# A minibinder on the helical face of ribonuclease P protein component 4

The surface covered by the binder is a helical face of archaeal ribonuclease P protein component 4, where leucines, valines and aromatic residues lie among several arginines and a few acidic side chains. The binder, an 86-residue miniprotein, meets it with its first two helices and the loop between them. All structures and outcomes here are predicted by computation, and none has been measured.

Target sequence: MGKRQKKGDKLVVQERISRLFSLSRRVFKESPELSNRYVKLARDLGMRFRVKIPTKYKKEYCKKCHTYLKPGVSSKIRLSQNRQSKVMVSCLACGNIMRYPYSREKEKA

Starting binder: QSRLLDILLEPLMILLDIAIRFDDKEYYKYAEEAYNEVRKLFEKMKDAGYDPAIEMRKNGGKYYFFNNSSDMENFLRIIEKEFEKQ

Computed backbone of the complex, before any changes:
Amino acid sequence: MGKRQKKGDKLVVQERISRLFSLSRRVFKESPELSNRYVKLARDLGMRFRVKIPTKYKKEYCKKCHTYLKPGVSSKIRLSQNRQSKVMVSCLACGNIMRYPYSREKEKA
Amino acid sequence: QSRLLDILLEPLMILLDIAIRFDDKEYYKYAEEAYNEVRKLFEKMKDAGYDPAIEMRKNGGKYYFFNNSSDMENFLRIIEKEFEKQ
């Protein structure tokens, strides 16, 4: 395991995770492959050091292949027509479909 | 493109910091992979007749203060030695 973790070590890892997500967004146009790698590295850091990924990043990237989800470029958004409406986000890179409750994302009338 | 060198340096420094801080052999491996990508691009730019240090400064990179390619070469060799400790 190496050196003993000091207090604040999780805060350092959390900061590094944020930098990796920021870098992923900066590089997406130039190299989608590097963008995906940086997301994977950020998620690996969180798992390795038990640091939670902020929710805002979780929805920006495919849960399966880590690609940045940009509507009309790498993702497609659809509304389900079931009894309960859901937002469906399809990753065009790997085909994964992510479903989010409609009532969670929209205010109830 | 010429901004790619800055982009490759940042994850190298992040991964190496994590590897050293936590003495984590897996992250030394990840840092070394990132270093190899930086080294490859550095050499490619020199072979193409560019000074990688100057091109990186023009693009506003995070590690933009290398006076010339020799300074950057020395920096990269210092980083390389961290992997030899493994």

Each mutant is built on and compared with the current lead, the best design up to that point.

## The centre of the interface and its Arg48 edge

The binder edits Pro11→Tyr + Ile14→Glu have a strongly negative predicted effect. In the starting design, Pro11 rests against the target's Leu23 and Tyr38, and Ile14 against its Arg16, Arg19 and Leu20. The mutant cannot be placed reliably on the target. Tyrosine may be too bulky, or glutamate too polar beside a leucine, but the two effects cannot be separated.

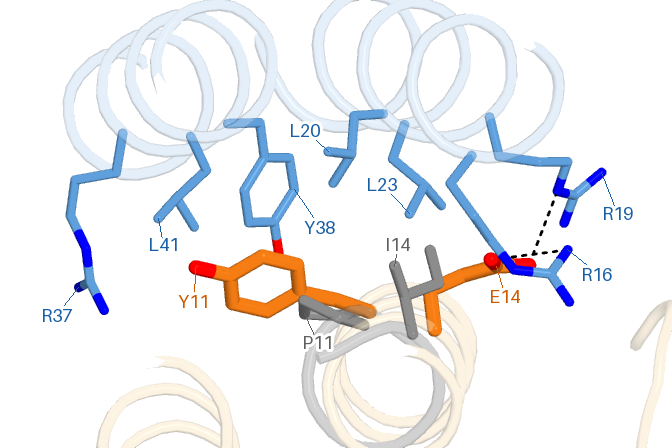
Pro11→Tyr + Ile14→Glu near target Arg16, Arg19, Leu20, Leu23 and Tyr38, with old side chains in gray, new ones in orange and target residues in blue. Only one of the repeated predictions is pictured each time, with dashes for its possible hydrogen bonds; the discussion ignores those that don't recur across predictions.

Glu26→Lys, in the binder's second helix, is predicted to be neutral and is not kept. The glutamate forms a salt bridge with target Arg48, whereas the lysine pairs with target Asp44 and lies close to the like charge of Arg48. Binder Tyr27 gains a hydrogen bond to Asp44, while binder Arg3 approaches target Arg26, another like charge. These gains and losses appear to cancel.

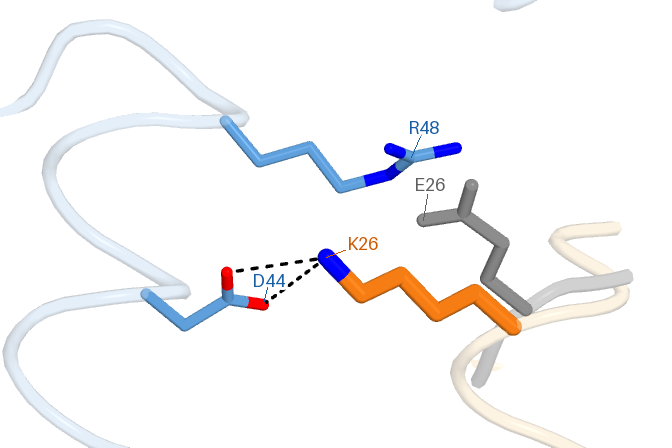
Glu26→Lys beside target Asp44 and Arg48.

Ile14→Met is expected to hurt. The isoleucine's contacts with target Arg16, Arg19 and Leu20 give way to an uncertain binding mode. Methionine is also hydrophobic, so the site probably depends on shape, with a compact, branched side chain fitting better than a long, flexible one.

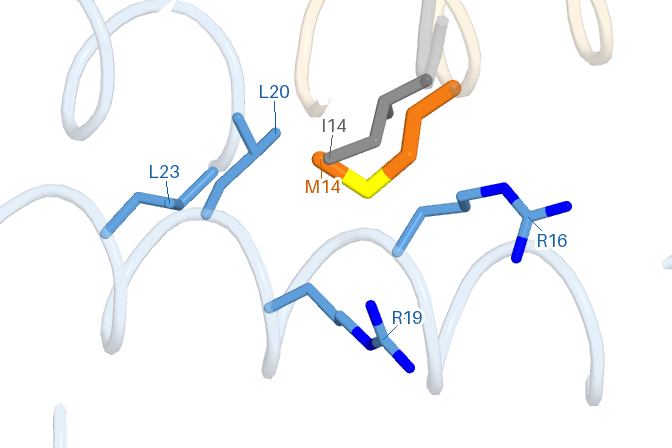
Ile14→Met among target Arg16, Arg19, Leu20 and Leu23.

## The connecting loop and the first helix

With Asp23→Tyr, the modelled interface deteriorates sharply. This binder loop residue has no persistent contact with the target, and the mutant has no dependable placement, so contacts do not explain the result. A large ring might disturb a loop that suits a small polar residue.

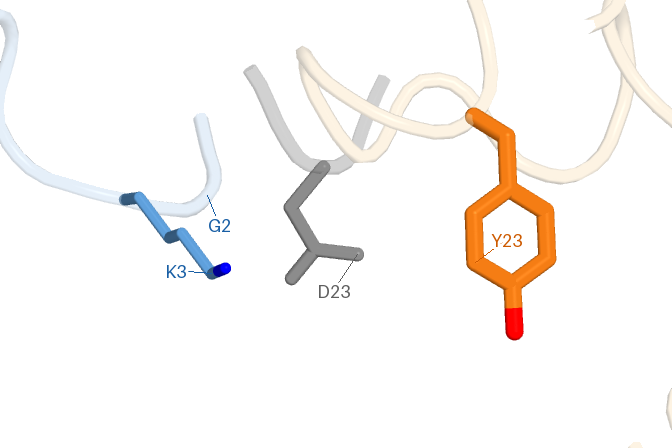
Asp23→Tyr, overlaid on the earlier design's pose, near target Gly2 and Lys3.

Arg21→Glu gives a much poorer predicted binder. The binder's arginine lies against target Val12 and near target Arg16, so reversing its charge might seem attractive, yet the mutant finds no well-defined position. Target Asp9 is also nearby and may repel the glutamate, which also offers Val12 a shorter stretch of hydrocarbon.

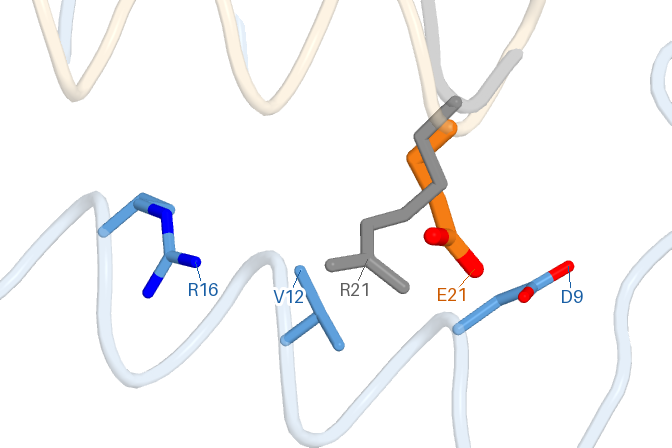
Arg21→Glu with target Asp9, Val12 and Arg16.

Glu10→Asp is predicted to be deleterious. Binder Glu10 forms salt bridges with target Arg19 and Arg26 and touches target Leu23, whereas the mutant's contacts cannot be assigned with confidence. Aspartate keeps the charge but is less favourable in a helix, and its shorter side chain may hold that charge awkwardly near the leucine.

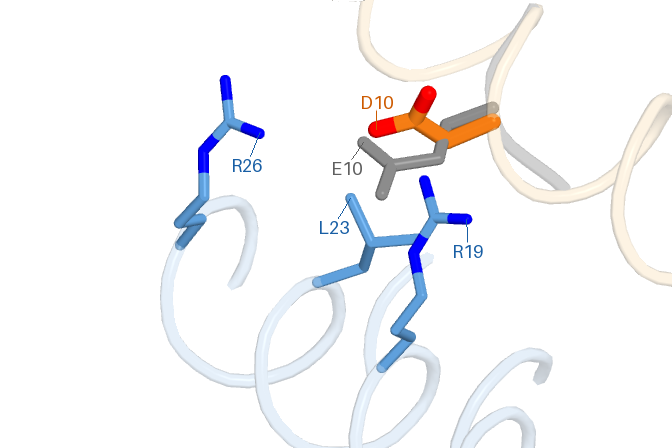
Glu10→Asp with target Arg19, Leu23 and Arg26.

For Leu15→Met, the predicted effect is negative. Binder Leu15 makes a hydrophobic contact with target Leu41, and with methionine the arrangement of the complex becomes uncertain. As at binder position 14, a branched side chain seems to fit better than a flexible one.

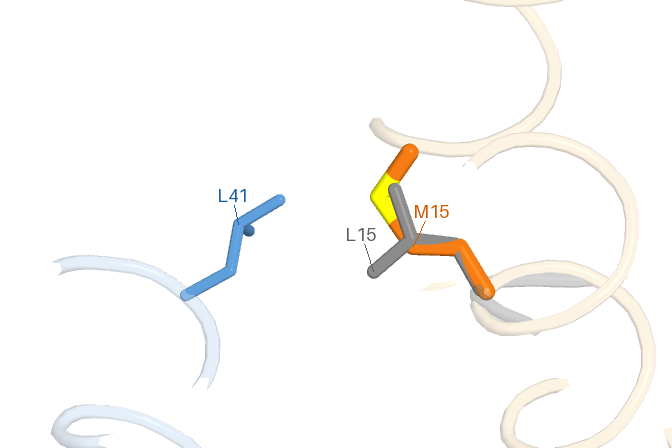
Leu15→Met opposite target Leu41.

## The two ends of the binding face

Glu37→Trp is expected to hurt. This glutamate, in the binder's second helix, forms a salt bridge with the target's Arg37. Tryptophan can stack against arginine, but no convincing complex emerges here, which suggests that the ring is a poor substitute for the charge pair.

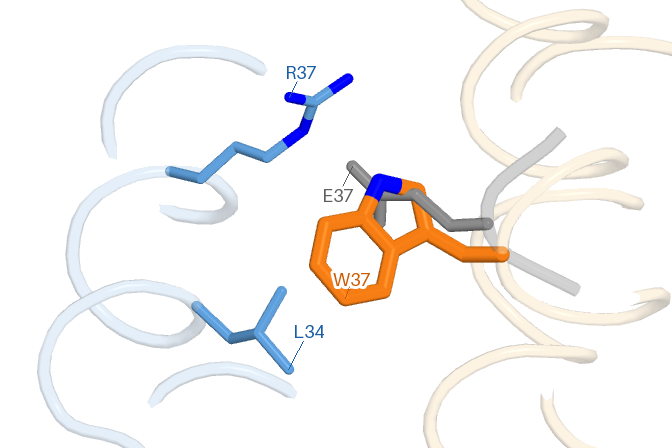
Binder Glu37→Trp near target Leu34 and Arg37.

Phe22→Arg is predicted to be highly deleterious. At the end of the binder's first helix, Phe22 sits against target Asp9, Val13 and Phe49. Arginine could in principle pair with Asp9, but the mutant has no reliable binding mode. The likely cost is the loss of a broad nonpolar ring against the valine and phenylalanine.

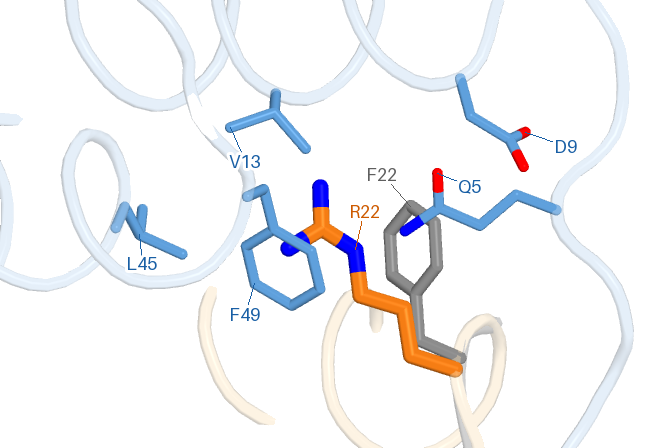
Phe22→Arg, overlaid on the earlier design's pose, with target Asp9, Val13, Leu45 and Phe49.

The modelled interface deteriorates with Arg21→Phe + Lys62→Asp. Binder Arg21 originally touches target Val12, while binder Lys62 lies in a loop without lasting target contact. The mutant's position on the target is unresolved, and neither edit can be blamed individually. Both remove a positive charge, so the outcome cannot show whether the ring itself is unsuitable.

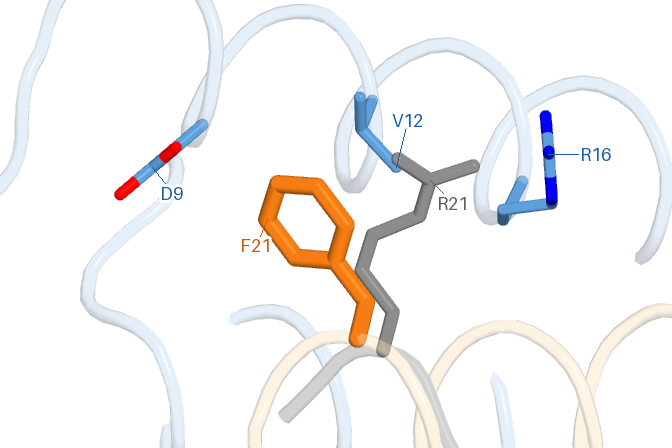
Arg21→Phe near target Asp9, Val12 and Arg16.

Ile20→Lys gives a better predicted binder and becomes the current lead. Neither side chain at this position in the binder's first helix makes a sustained contact with the target, so the contacts leave the gain unexplained. Lysine may simply suit a solvent-facing helical position better than isoleucine.

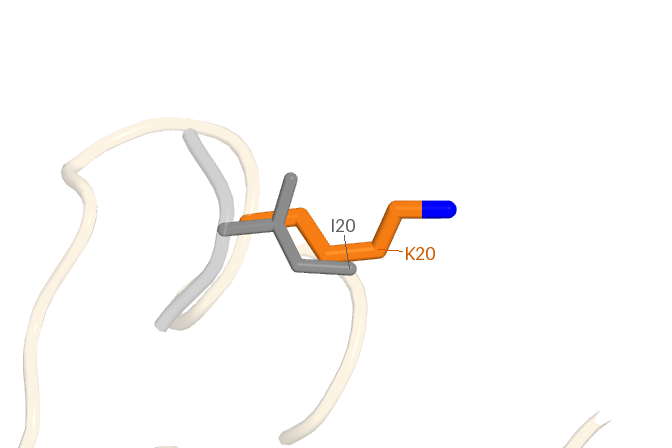
Ile20→Lys, with no target residue close enough to be drawn.

## Around target Phe49 and Leu23

Glu26→Lys + Tyr27→Phe is predicted to be beneficial, and both edits join Lys20 in the current lead. Binder position 26 loses its salt bridge to target Arg48, and the lysine has no steady partner in this model. Binder Tyr27 had touched target Leu45 and Phe49 and hydrogen-bonded to the Leu45 backbone. Phe27 gives up that bond but contacts Asp44 and Arg48 as well as Leu45 and Phe49, while binder Tyr30 gains a hydrogen bond to Asp44.

Without its hydroxyl, the ring may settle more fully into this patch. The earlier neutral result for Glu26→Lys points towards Phe27 as the source of the gain, although that comparison used a different lead and Tyr27→Phe is never tried alone.

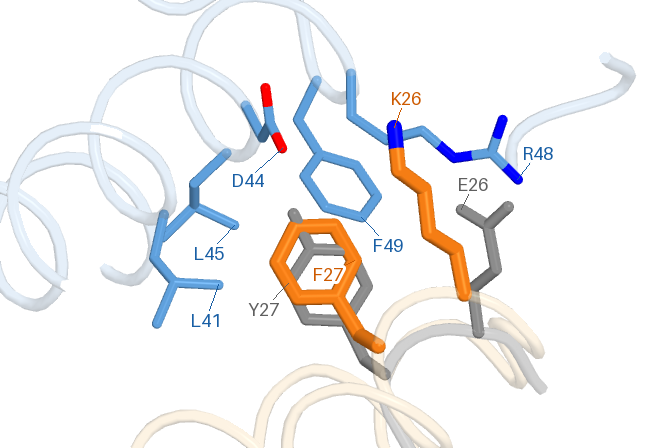
Glu26→Lys + Tyr27→Phe with target Leu41, Asp44, Leu45, Arg48 and Phe49.

Phe22→Leu has a strongly negative predicted effect. The binder ring's contacts with target Asp9, Val13 and Phe49 are replaced by no trustworthy arrangement. Since leucine fares badly just as arginine does, hydrophobicity alone seems insufficient, and the site probably needs the size and flat face of an aromatic ring.

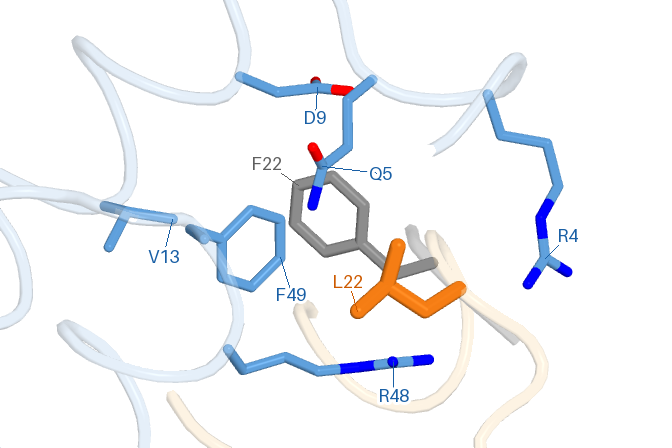
Phe22→Leu near target Asp9, Val13, Arg48 and Phe49.

Glu10→Ala leaves predicted binding essentially unchanged and is not carried forward. The alanine still touches target Leu23 but loses the salt bridges to target Arg19 and Arg26. Those charge pairs therefore seem dispensable in this lead, or are offset by alanine's preference for helices. The earlier aspartate result more plausibly reflects a drawback of aspartate itself than a need for the bridges.

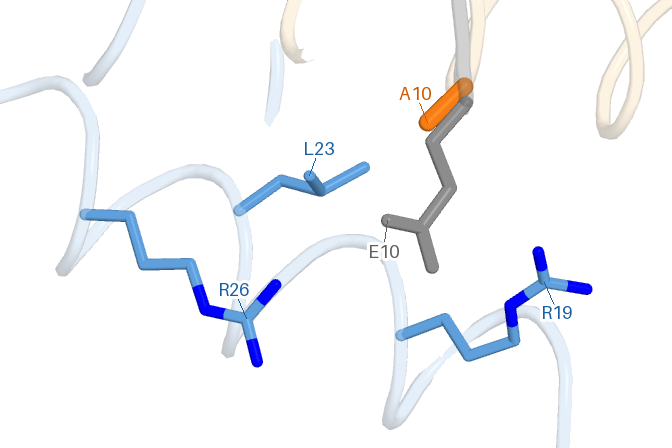
Glu10→Ala with target Arg19, Leu23 and Arg26.

With Pro11→Asn, the modelled interface improves, and this mutant becomes the current lead. The proline contacts target Leu23 and Tyr38, whereas the asparagine retains only Tyr38. Elsewhere, binder Ile7 gains contacts with target Leu23 and Arg26, binder Asp24 comes to rest against target Arg48, and binder Arg21 no longer crowds target Arg16. Proline lacks the backbone amide hydrogen that a helix uses for hydrogen bonding, so replacing it with another modestly sized residue may let the first helix seat better.

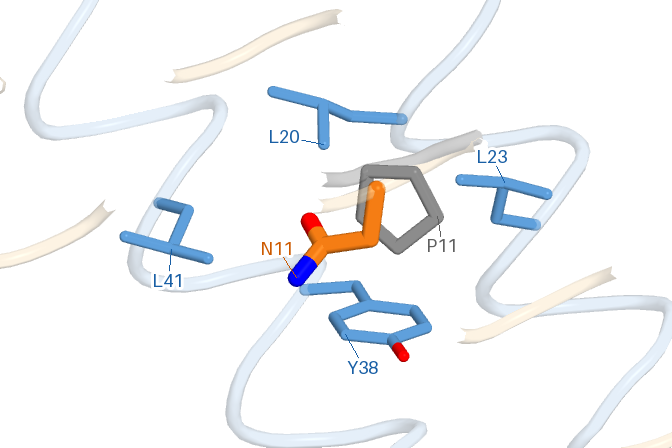
Pro11→Asn among target Leu20, Leu23, Tyr38 and Leu41.

Asp23→Asn is predicted to be neutral, leaving the current lead in place. Neither residue at this binder loop position engages the target consistently. Together with the tyrosine result, this suggests that size or shape matters here more than charge.

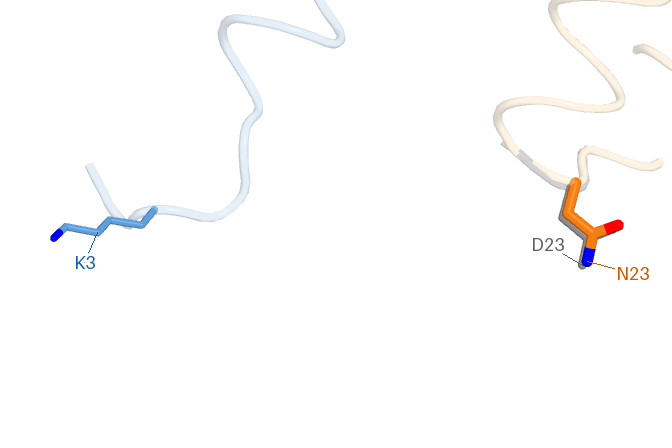
Asp23→Asn near target Lys3.

## The complete interface

The best design carries Pro11→Asn + Ile20→Lys + Glu26→Lys + Tyr27→Phe. It is a far better predicted binder than the starting design, and its interface is modelled with confidence. In this model, binder Arg21 forms a salt bridge with target Asp9, and binder Lys26 with target Asp44.

Final binder: QSRLLDILLENLMILLDIAKRFDDKKFYKYAEEAYNEVRKLFEKMKDAGYDPAIEMRKNGGKYYFFNNSSDMENFLRIIEKEFEKQ

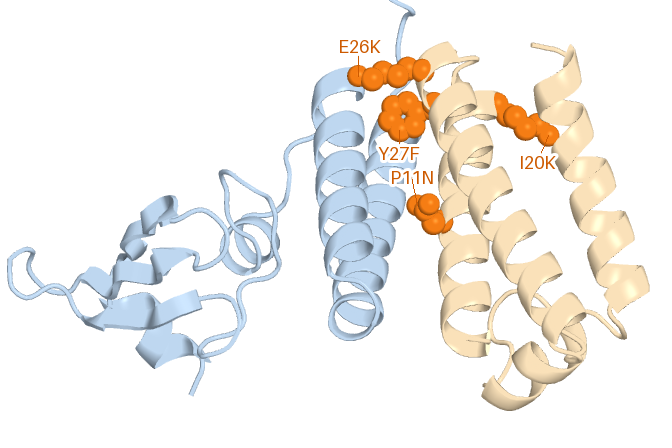
The whole final complex, with the target in pale blue, the binder in pale orange and side chains that differ from the start as orange spheres.

The predictions favour a hydrophobic centre of closely fitted shapes. The binder needs branched side chains at Ile14, against target Arg16, Arg19 and Leu20, and at Leu15, against target Leu41. Around target Phe49 they favour an aromatic ring at binder position 22 and, less certainly, phenylalanine over tyrosine at 27. Binder Ile7, Leu8, Ile18 and Tyr30 extend the nonpolar contact, although none is tested by an edit.

Around this centre, the predictions favour binder Arg21 facing target Asp9 and Val12, and binder Glu37 facing target Arg37. They also prefer asparagine to proline at binder position 11, lysine to isoleucine at 20, and a small polar residue at 23. Charge is more negotiable at binder positions 10 and 26. The choices to avoid are methionine at 14 or 15, leucine or arginine at 22, glutamate at 21, aspartate at 10, and a bulky ring at 23 or 37.